# Fitting a Nanobody to a DUF6881 Protein

A tryptophan sits on a strand of the target, a DUF6881 domain-containing protein from Undibacterium, offering its broad ring within a site otherwise rich in glutamates.

Target sequence: MKSKFVDQKLVRNMRYFQVDWLQENDEYPITIFAEIDDEGWEIRKIEVFRDRHKGFAENFEDEGETMLGEKPWPEIEVIVSDDQFKARELSSAEFESEWLKRFENS

Starting nanobody (VHH): QVQLVESGGGSVQAGGSLRLSCAASGSISEFYVMAWFRQAPGKGREGVAVIGRRGRYADAVKGRFTISQDNAKNTLYLQMNSLKPEDTAMYYCAAVNFLGSGRPFRGTGAYDYWGQGTQVTVSS

Computed backbone of the complex, before any changes:
Amino acid sequence: MKSKFVDQKLVRNMRYFQVDWLQENDEYPITIFAEIDDEGWEIRKIEVFRDRHKGFAENFEDEGETMLGEKPWPEIEVIVSDDQFKARELSSAEFESEWLKRFENS
Amino acid sequence: QVQLVESGGGSVQAGGSLRLSCAASGSISEFYVMAWFRQAPGKGREGVAVIGRRGRYADAVKGRFTISQDNAKNTLYLQMNSLKPEDTAMYYCAAVNFLGSGRPFRGTGAYDYWGQGTQVTVSS
Repeated sequence: MKSKFVDQKLVRNMRYFQVDWLQENDEYPITIFAEIDDEGWEIRKIEVFRDRHKGFAENFEDEGETMLGEKPWPEIEVIVSDDQFKARELSSAEFESEWLKRFENS
Repeated sequence: QVQLVESGGGSVQAGGSLRLSCAASGSISEFYVMAWFRQAPGKGREGVAVIGRRGRYADAVKGRFTISQDNAKNTLYLQMNSLKPEDTAMYYCAAVNFLGSGRPFRGTGAYDYWGQGTQVTVSS
């Protein structure tokens, strides 16, 4: 019997964001799609680079081109106060659509 | 807005240890993640370690160097054990925004703040 306490996603309020990062270093992404928990930690992330390739991560132990951050996100209001970032909140459906496409262009 | 000052460098024999410190003046906000870089003579600046939930390390220093932070003193540390002549370099403290912490060693462009450096020299 599966306990109703096994799936922590049912307890946590996830939020989803698109952040566009206005910078000129090709080694860093230009757009990030992120699933963020209620403590600010990245749970899943897609990075889109200027040449259109994508990196993604879904486990903290992932050690690829794209890895989950080592520190929680600040509040979104702090992020957008810096003019190098533009952000919008996404619905879960919008994020899942991008997540399903994470293998495109890789 | 943030000033970073390194200390603790010096000369040591191979196999020895040093502990570097980086004092931050002003507030290190949750927006920034701190890191150590180094630059050997005639070479580009390379990443060494990034502070975080587990920390991330360059392959050349894994198992020998440990990054840590004292939030009460607003100070970042690098404990360097089993030092080798190849570790000889100028060591820099730096700060990167939260988006860069998942890509700690891909370059210096996302790092907004840098210290002036502290020299580490390891003799054979």

Numbering runs sequentially along each chain and follows no antibody scheme. All structures here are models, and all binding effects are predicted from them, not measured.

The tryptophan is target W21. In the starting design, our first baseline, the binder's CDR3 loop covers it along with target I32, W73 and F85. CDR1 lies by target K71 and P74, while the arginines of CDR2 gather around target F60 and E70.

## 1. S101A+G109S

These two CDR3 swaps leave predicted binding about the same. Alanine cannot make the hydrogen bond that binder S101 donates to the backbone of target E70, which suggests that this bond is dispensable. Binder position 109 only grazes target N25, as either glycine or serine. The baseline stands.

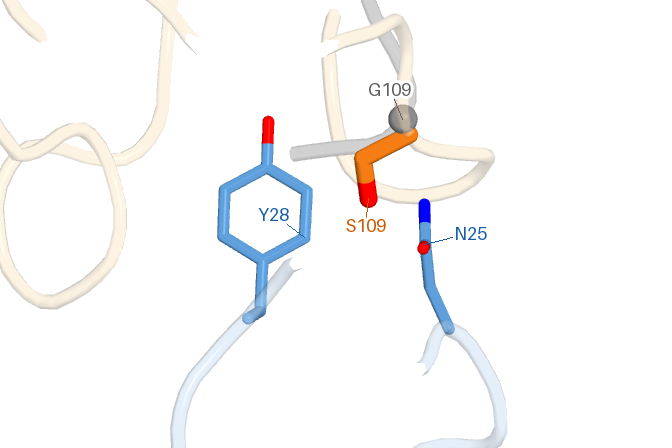
G109S beside target N25 and Y28, with the old side chain in gray, the new in orange and target residues in blue. Here and below, any dashes link polar atoms that lie close in one sampled model; the description keeps to bonds found in a majority of the models.

## 2. F31Y+N97R

With F31Y in CDR1 and N97R in CDR3, predicted binding is essentially unchanged. The tyrosine hydrogen-bonds to target D82, and the arginine forms a salt bridge with the same carboxylate. However, binder positions 97 and 99 both lose their contact with target W21, so polar gains may be offset by lost packing. Neither swap is kept.

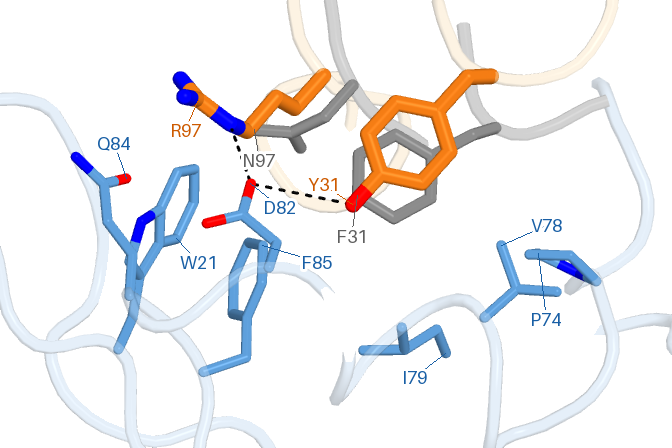
F31Y+N97R among target W21, P74, V78, I79, D82, Q84 and F85.

## 3. Y32D+G109R

This variant is predicted to bind much more weakly and is discarded. In the baseline, the backbone of CDR1's Y32 hydrogen-bonds to target K71, and CDR3's G109 brushes target N25. The variant cannot be placed reliably on the target, so there are no new contacts to explain the loss.

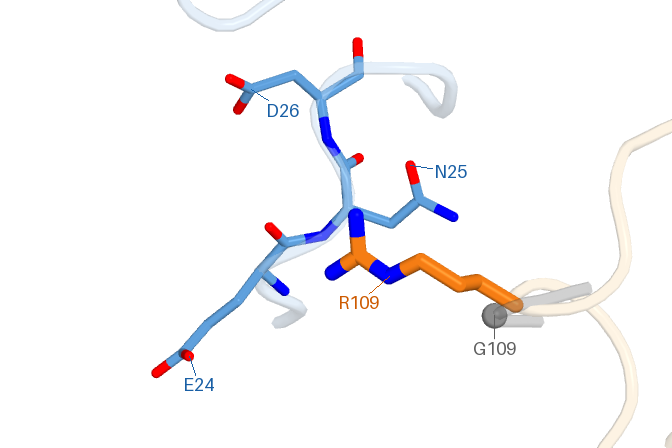
G109R near target E24, N25 and D26, with the variant laid onto the earlier design's pose.

## 4. G100P+P104L

Adding one CDR3 proline and removing another is predicted to improve binding greatly. Binder G100 scarcely reaches target W21, whereas P100 nestles against target W21, I32 and F85. Proline offers a compact nonpolar ring and a restrained backbone, both plausible assets on this hydrophobic patch.

Binder L104 gives up the old proline's contact with target M67 and finds no stable partner. The pose also shifts, rearranging CDR1 around target K71. The contacts point to P100, but neither swap is tested alone. Both enter the baseline.

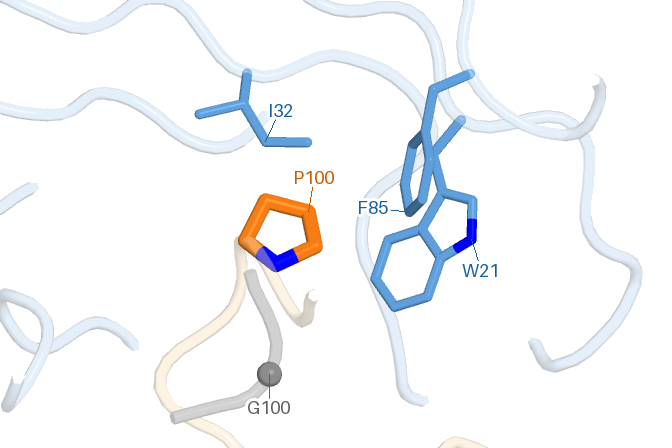
G100P with target W21, I32 and F85, the old binder laid onto the new pose.

## 5. R56H+S101N+G109T

Together these swaps are predicted to impair binding severely. In CDR2, R56 forms a salt bridge with target E70 and a hydrogen bond to the backbone of target L68. Histidine, shorter and mostly neutral, loses both, though it hydrogen-bonds to E70. Binder R53 also loses its backbone pairing with that glutamate.

In CDR3, N101 preserves the serine's contacts and T109 stays peripheral, making CDR2 the likelier source of the loss. The baseline is retained.

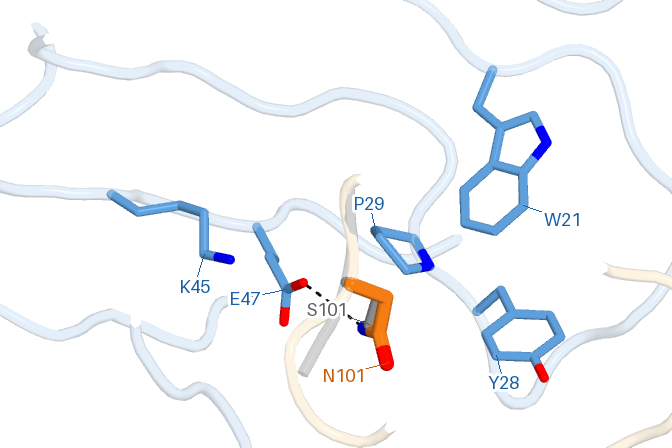
S101N among target W21, Y28, P29, K45 and E47.

## 6. G52N+R106Q+G107R

The nanobody is predicted to bind far more weakly with this trio, which is dropped. Locally, contacts grow: CDR2's N52 presses against target E70, and CDR3's R107 trades a backbone hydrogen bond to target Y28 for contacts including a salt bridge with target E27. Binder Q106 remains marginal. Yet CDR1's Y32 loses contacts with target K71, W73 and P74, so replacing the glycines may unseat another part of the interface.

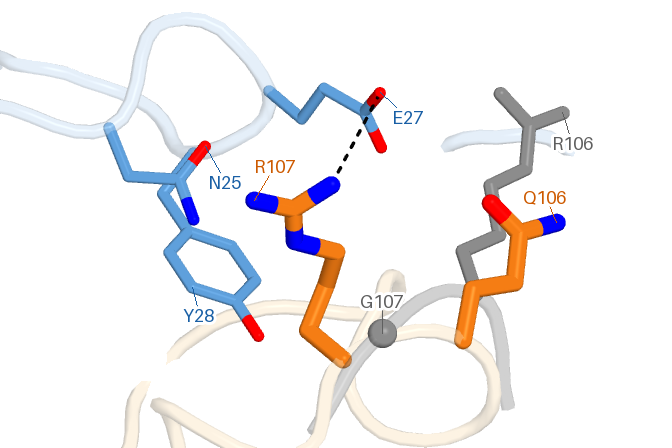
G107R+R106Q beside target N25, E27 and Y28.

## 7. G102P+G107D

Replacing these CDR3 glycines gives a design predicted to bind more tightly. Binder P102 rests on target M67, which the glycine only skims, and binder D107 hydrogen-bonds to target Y28 through its side chain, where glycine used its backbone. Elsewhere, binder L104 settles onto target W21 and Y28, and binder R56 gains a salt bridge with target E63. A less flexible loop may support this fit. Both swaps are carried forward.

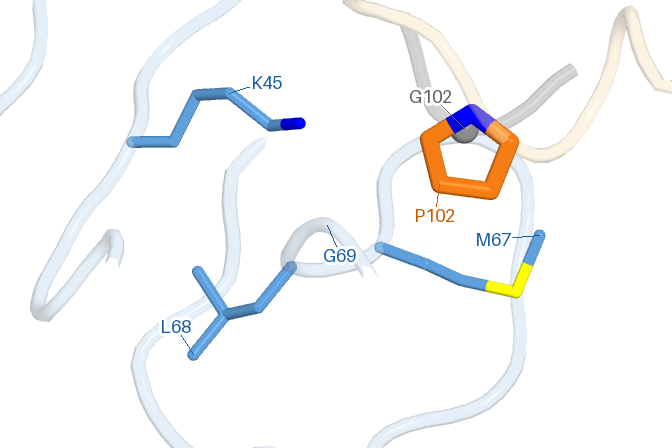
G102P with target K45, M67, L68 and G69.

## 8. G52V+G55S

These CDR2 swaps are predicted to impair binding sharply, and the baseline stays. Binder V52 reaches target E70 and K71, but S55 lacks the glycine's backbone hydrogen bond to E70. Between them, binder R53 comes away from target W41 and F60 and loses its backbone pairing with target E70. Crowding at position 52 would fit both this trial and trial 6, although neither isolates it.

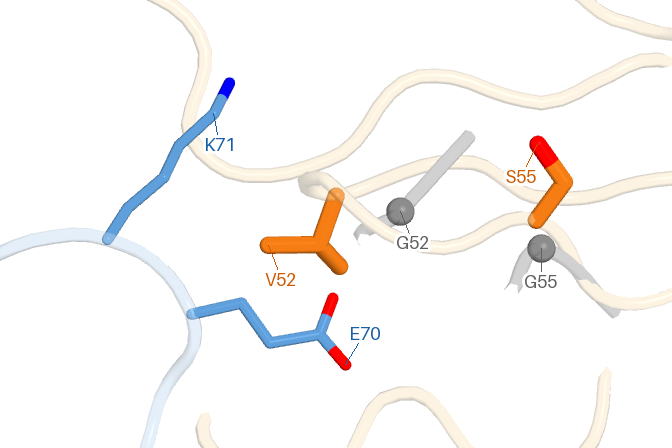
G52V+G55S beside target E70 and K71, the old binder laid onto the new pose.

## 9. F31S+A110I

This pair is predicted to improve binding and joins the baseline. In CDR3, A110 offers a backbone hydrogen bond to target Y28, whereas I110 lays a branched hydrocarbon against target W21 and Y28, a natural match for aromatic rings. In CDR1, F31 by now makes only a glancing contact with target K71, and the smaller serine fits against target P74. The binder's framework residue Q69 also gains a hydrogen bond to target K71.

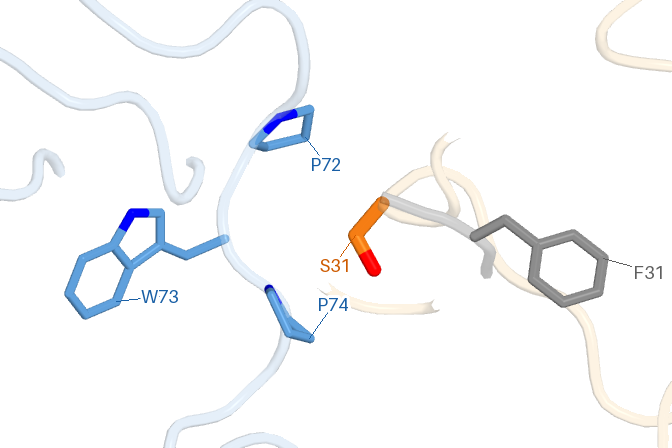
F31S with target P72, W73 and P74, the old binder laid onto the new pose.

## 10. T108D+G109E+D112N

Redistributing charge along CDR3 makes no appreciable difference to predicted binding. None of the original residues holds a lasting contact. Afterwards, binder D108 still has none, E109 merely skirts target N25 and Y28, and N112 just reaches target D82. These positions seem too peripheral for the swaps to matter, and they are not adopted.

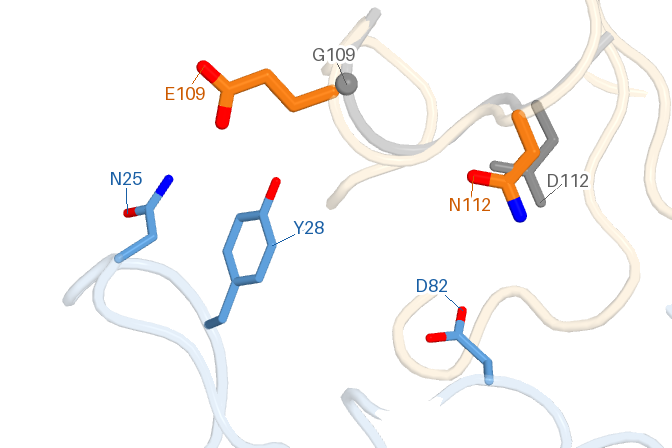
G109E+D112N near target N25, Y28 and D82.

## 11. S101Y+D107A

With these CDR3 swaps, the design is predicted to bind more weakly. Binder Y101 spreads over target Y28, P29, E47 and F49 but forfeits serine's hydrogen bond to E47, while binder A107 cannot keep aspartate's bond to target Y28. Binder P100 also loses contacts with target I32 and K45. Extra bulk apparently fails to repay these losses, and the baseline is unchanged.

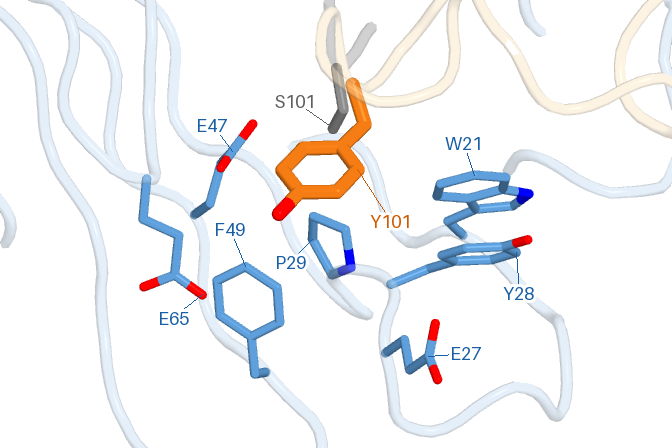
S101Y among target W21, E27, Y28, P29, E47, F49 and E65.

## 12. G55A+F105W+R106P

One CDR2 swap and two in CDR3 yield a new baseline, predicted to bind more tightly. The contacts do not explain why. Binder A55 loses a backbone hydrogen bond to target E70, positions 105 and 106 have no persistent partner before or after, and binder N97 exchanges target V78 for P74. Alanine and proline might help the loops hold their shape, but that is conjecture.

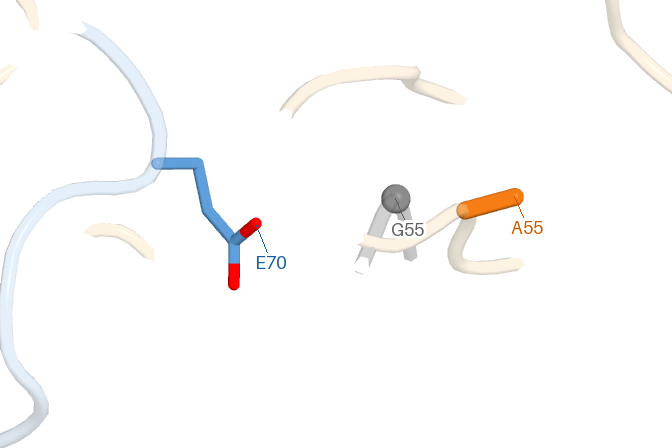
G55A beside target E70.

## 13. S31G+F98L

Shrinking these side chains is predicted to impair binding heavily, so both swaps are set aside. In the baseline, CDR3's F98 lies against target W73, P74, I79 and F85, and CDR1's S31 also meets P74. Leucine may be unable to replace the flat ring, or glycine may loosen CDR1. With no dependable model of the variant complex, the cause remains open.

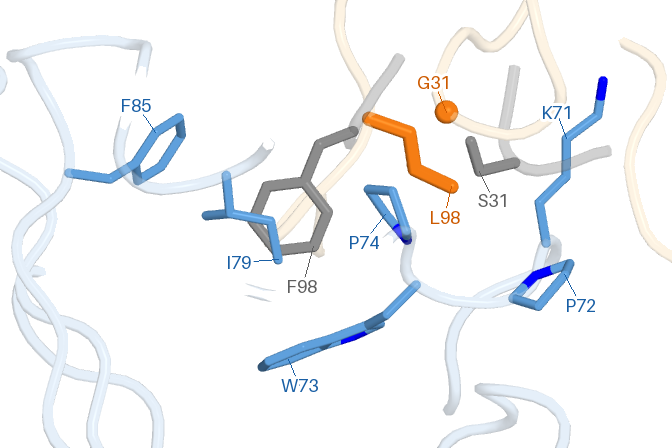
F98L+S31G with target K71, P72, W73, P74, I79 and F85.

## 14. Y32F+L104D+D107G

This combination is predicted to bind much more weakly and goes no further. Binder L104 leans on target W21, E27 and Y28, but aspartate disengages, as might be expected of a carboxylate facing aromatic rings and another acid. Binder G107 loses hold of target Y28, while CDR1's position 32 stays marginal. The disturbance extends to CDR2, where R56 parts from target E63 and M67.

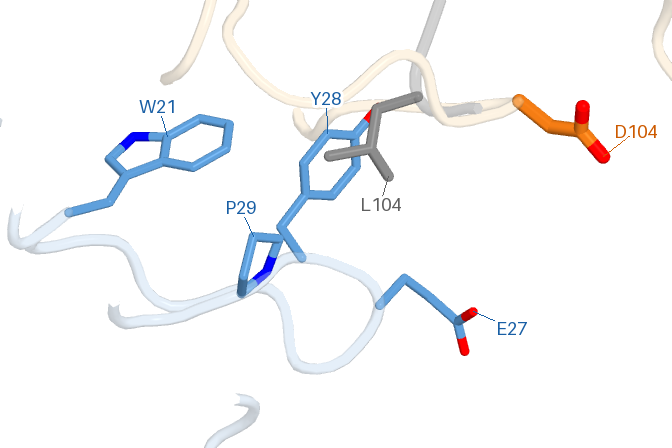
L104D near target W21, E27, Y28 and P29.

## 15. S31L+L104P

A leucine in CDR1, paired with the original proline at CDR3 position 104, is predicted to impair binding greatly. Binder L31 loses serine's contact with target P74, P104 abandons target W21, E27 and Y28, and binder R53 leaves target W41. Both trials that remove L104 fare poorly, suggesting that it matters in this pose, though other swaps accompany each. The baseline holds.

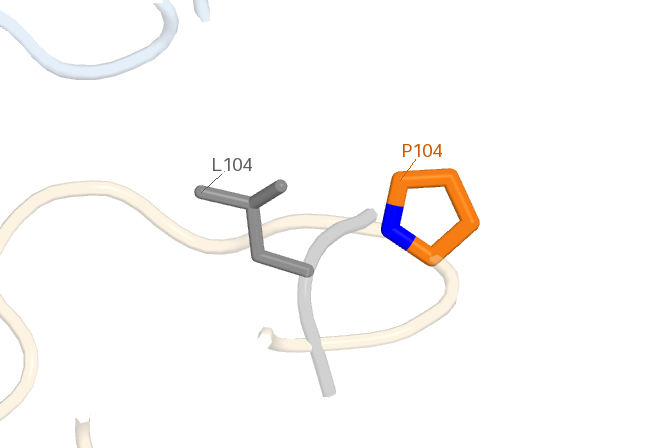
L104P, with the old binder laid onto the new pose and no target residue close enough to draw.

## 16. S31K+V33T

Predicted binding stays about level after these CDR1 swaps. Binder K31 exchanges contact with target P74 for packing against target P72 and a hydrogen bond to the backbone of target W73. Binder T33 meets target K71 more lightly than valine does. Small gains and losses may cancel, and neither swap is kept.

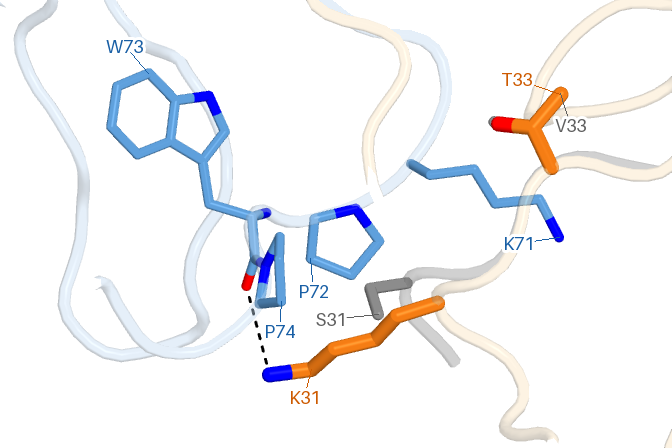
S31K+V33T beside target K71, P72, W73 and P74.

## What the predictions favor

The best design is the baseline from trial 12, carrying F31S+G55A+G100P+G102P+P104L+F105W+R106P+G107D+A110I. It is predicted to bind far more tightly than the start, and its interface is modelled with confidence.

Final sequence: QVQLVESGGGSVQAGGSLRLSCAASGSISESYVMAWFRQAPGKGREGVAVIGRRARYADAVKGRFTISQDNAKNTLYLQMNSLKPEDTAMYYCAAVNFLPSPRLWPDTGIYDYWGQGTQVTVSS

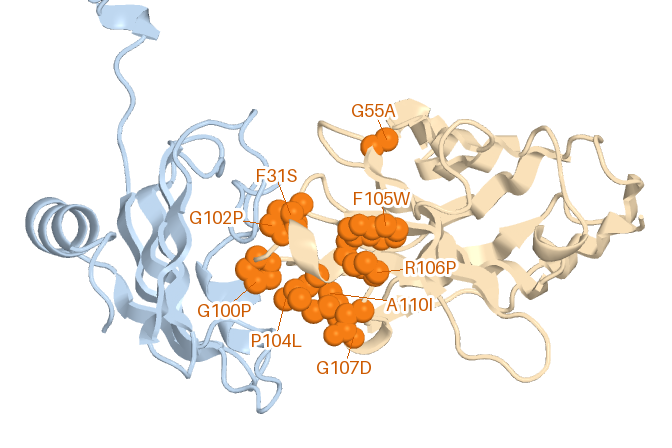
The whole final complex, with the target pale blue, the binder pale orange and side chains that differ from the start as orange spheres.

The predictions favor a CDR3 that surrounds target W21 with nonpolar side chains: proline at binder position 100, and leucine at 104 and isoleucine at 110, which both also reach target Y28. Aromatic binder F98 covers target W73, P74, I79 and F85, and binder P102 covers target M67. Small polar residues complete the fit, with binder S101 hydrogen-bonding to target E47 and binder D107 to target Y28.

The acidic loops are matched by arginine. Binder R54 and R56 pair with target E63 and E70, and binder R103 with target E27, while binder R53 rests on target W41 and F60 and joins E70 backbone to backbone.

Because swaps always come in groups, preferences at single positions remain inferences. Within that limit, the predictions favor keeping glycine at binder position 52 and avoiding histidine at 56, a smaller residue at 98, bulk at 101, and aspartate or proline at 104. They also caution against new contacts that come at the expense of established ones.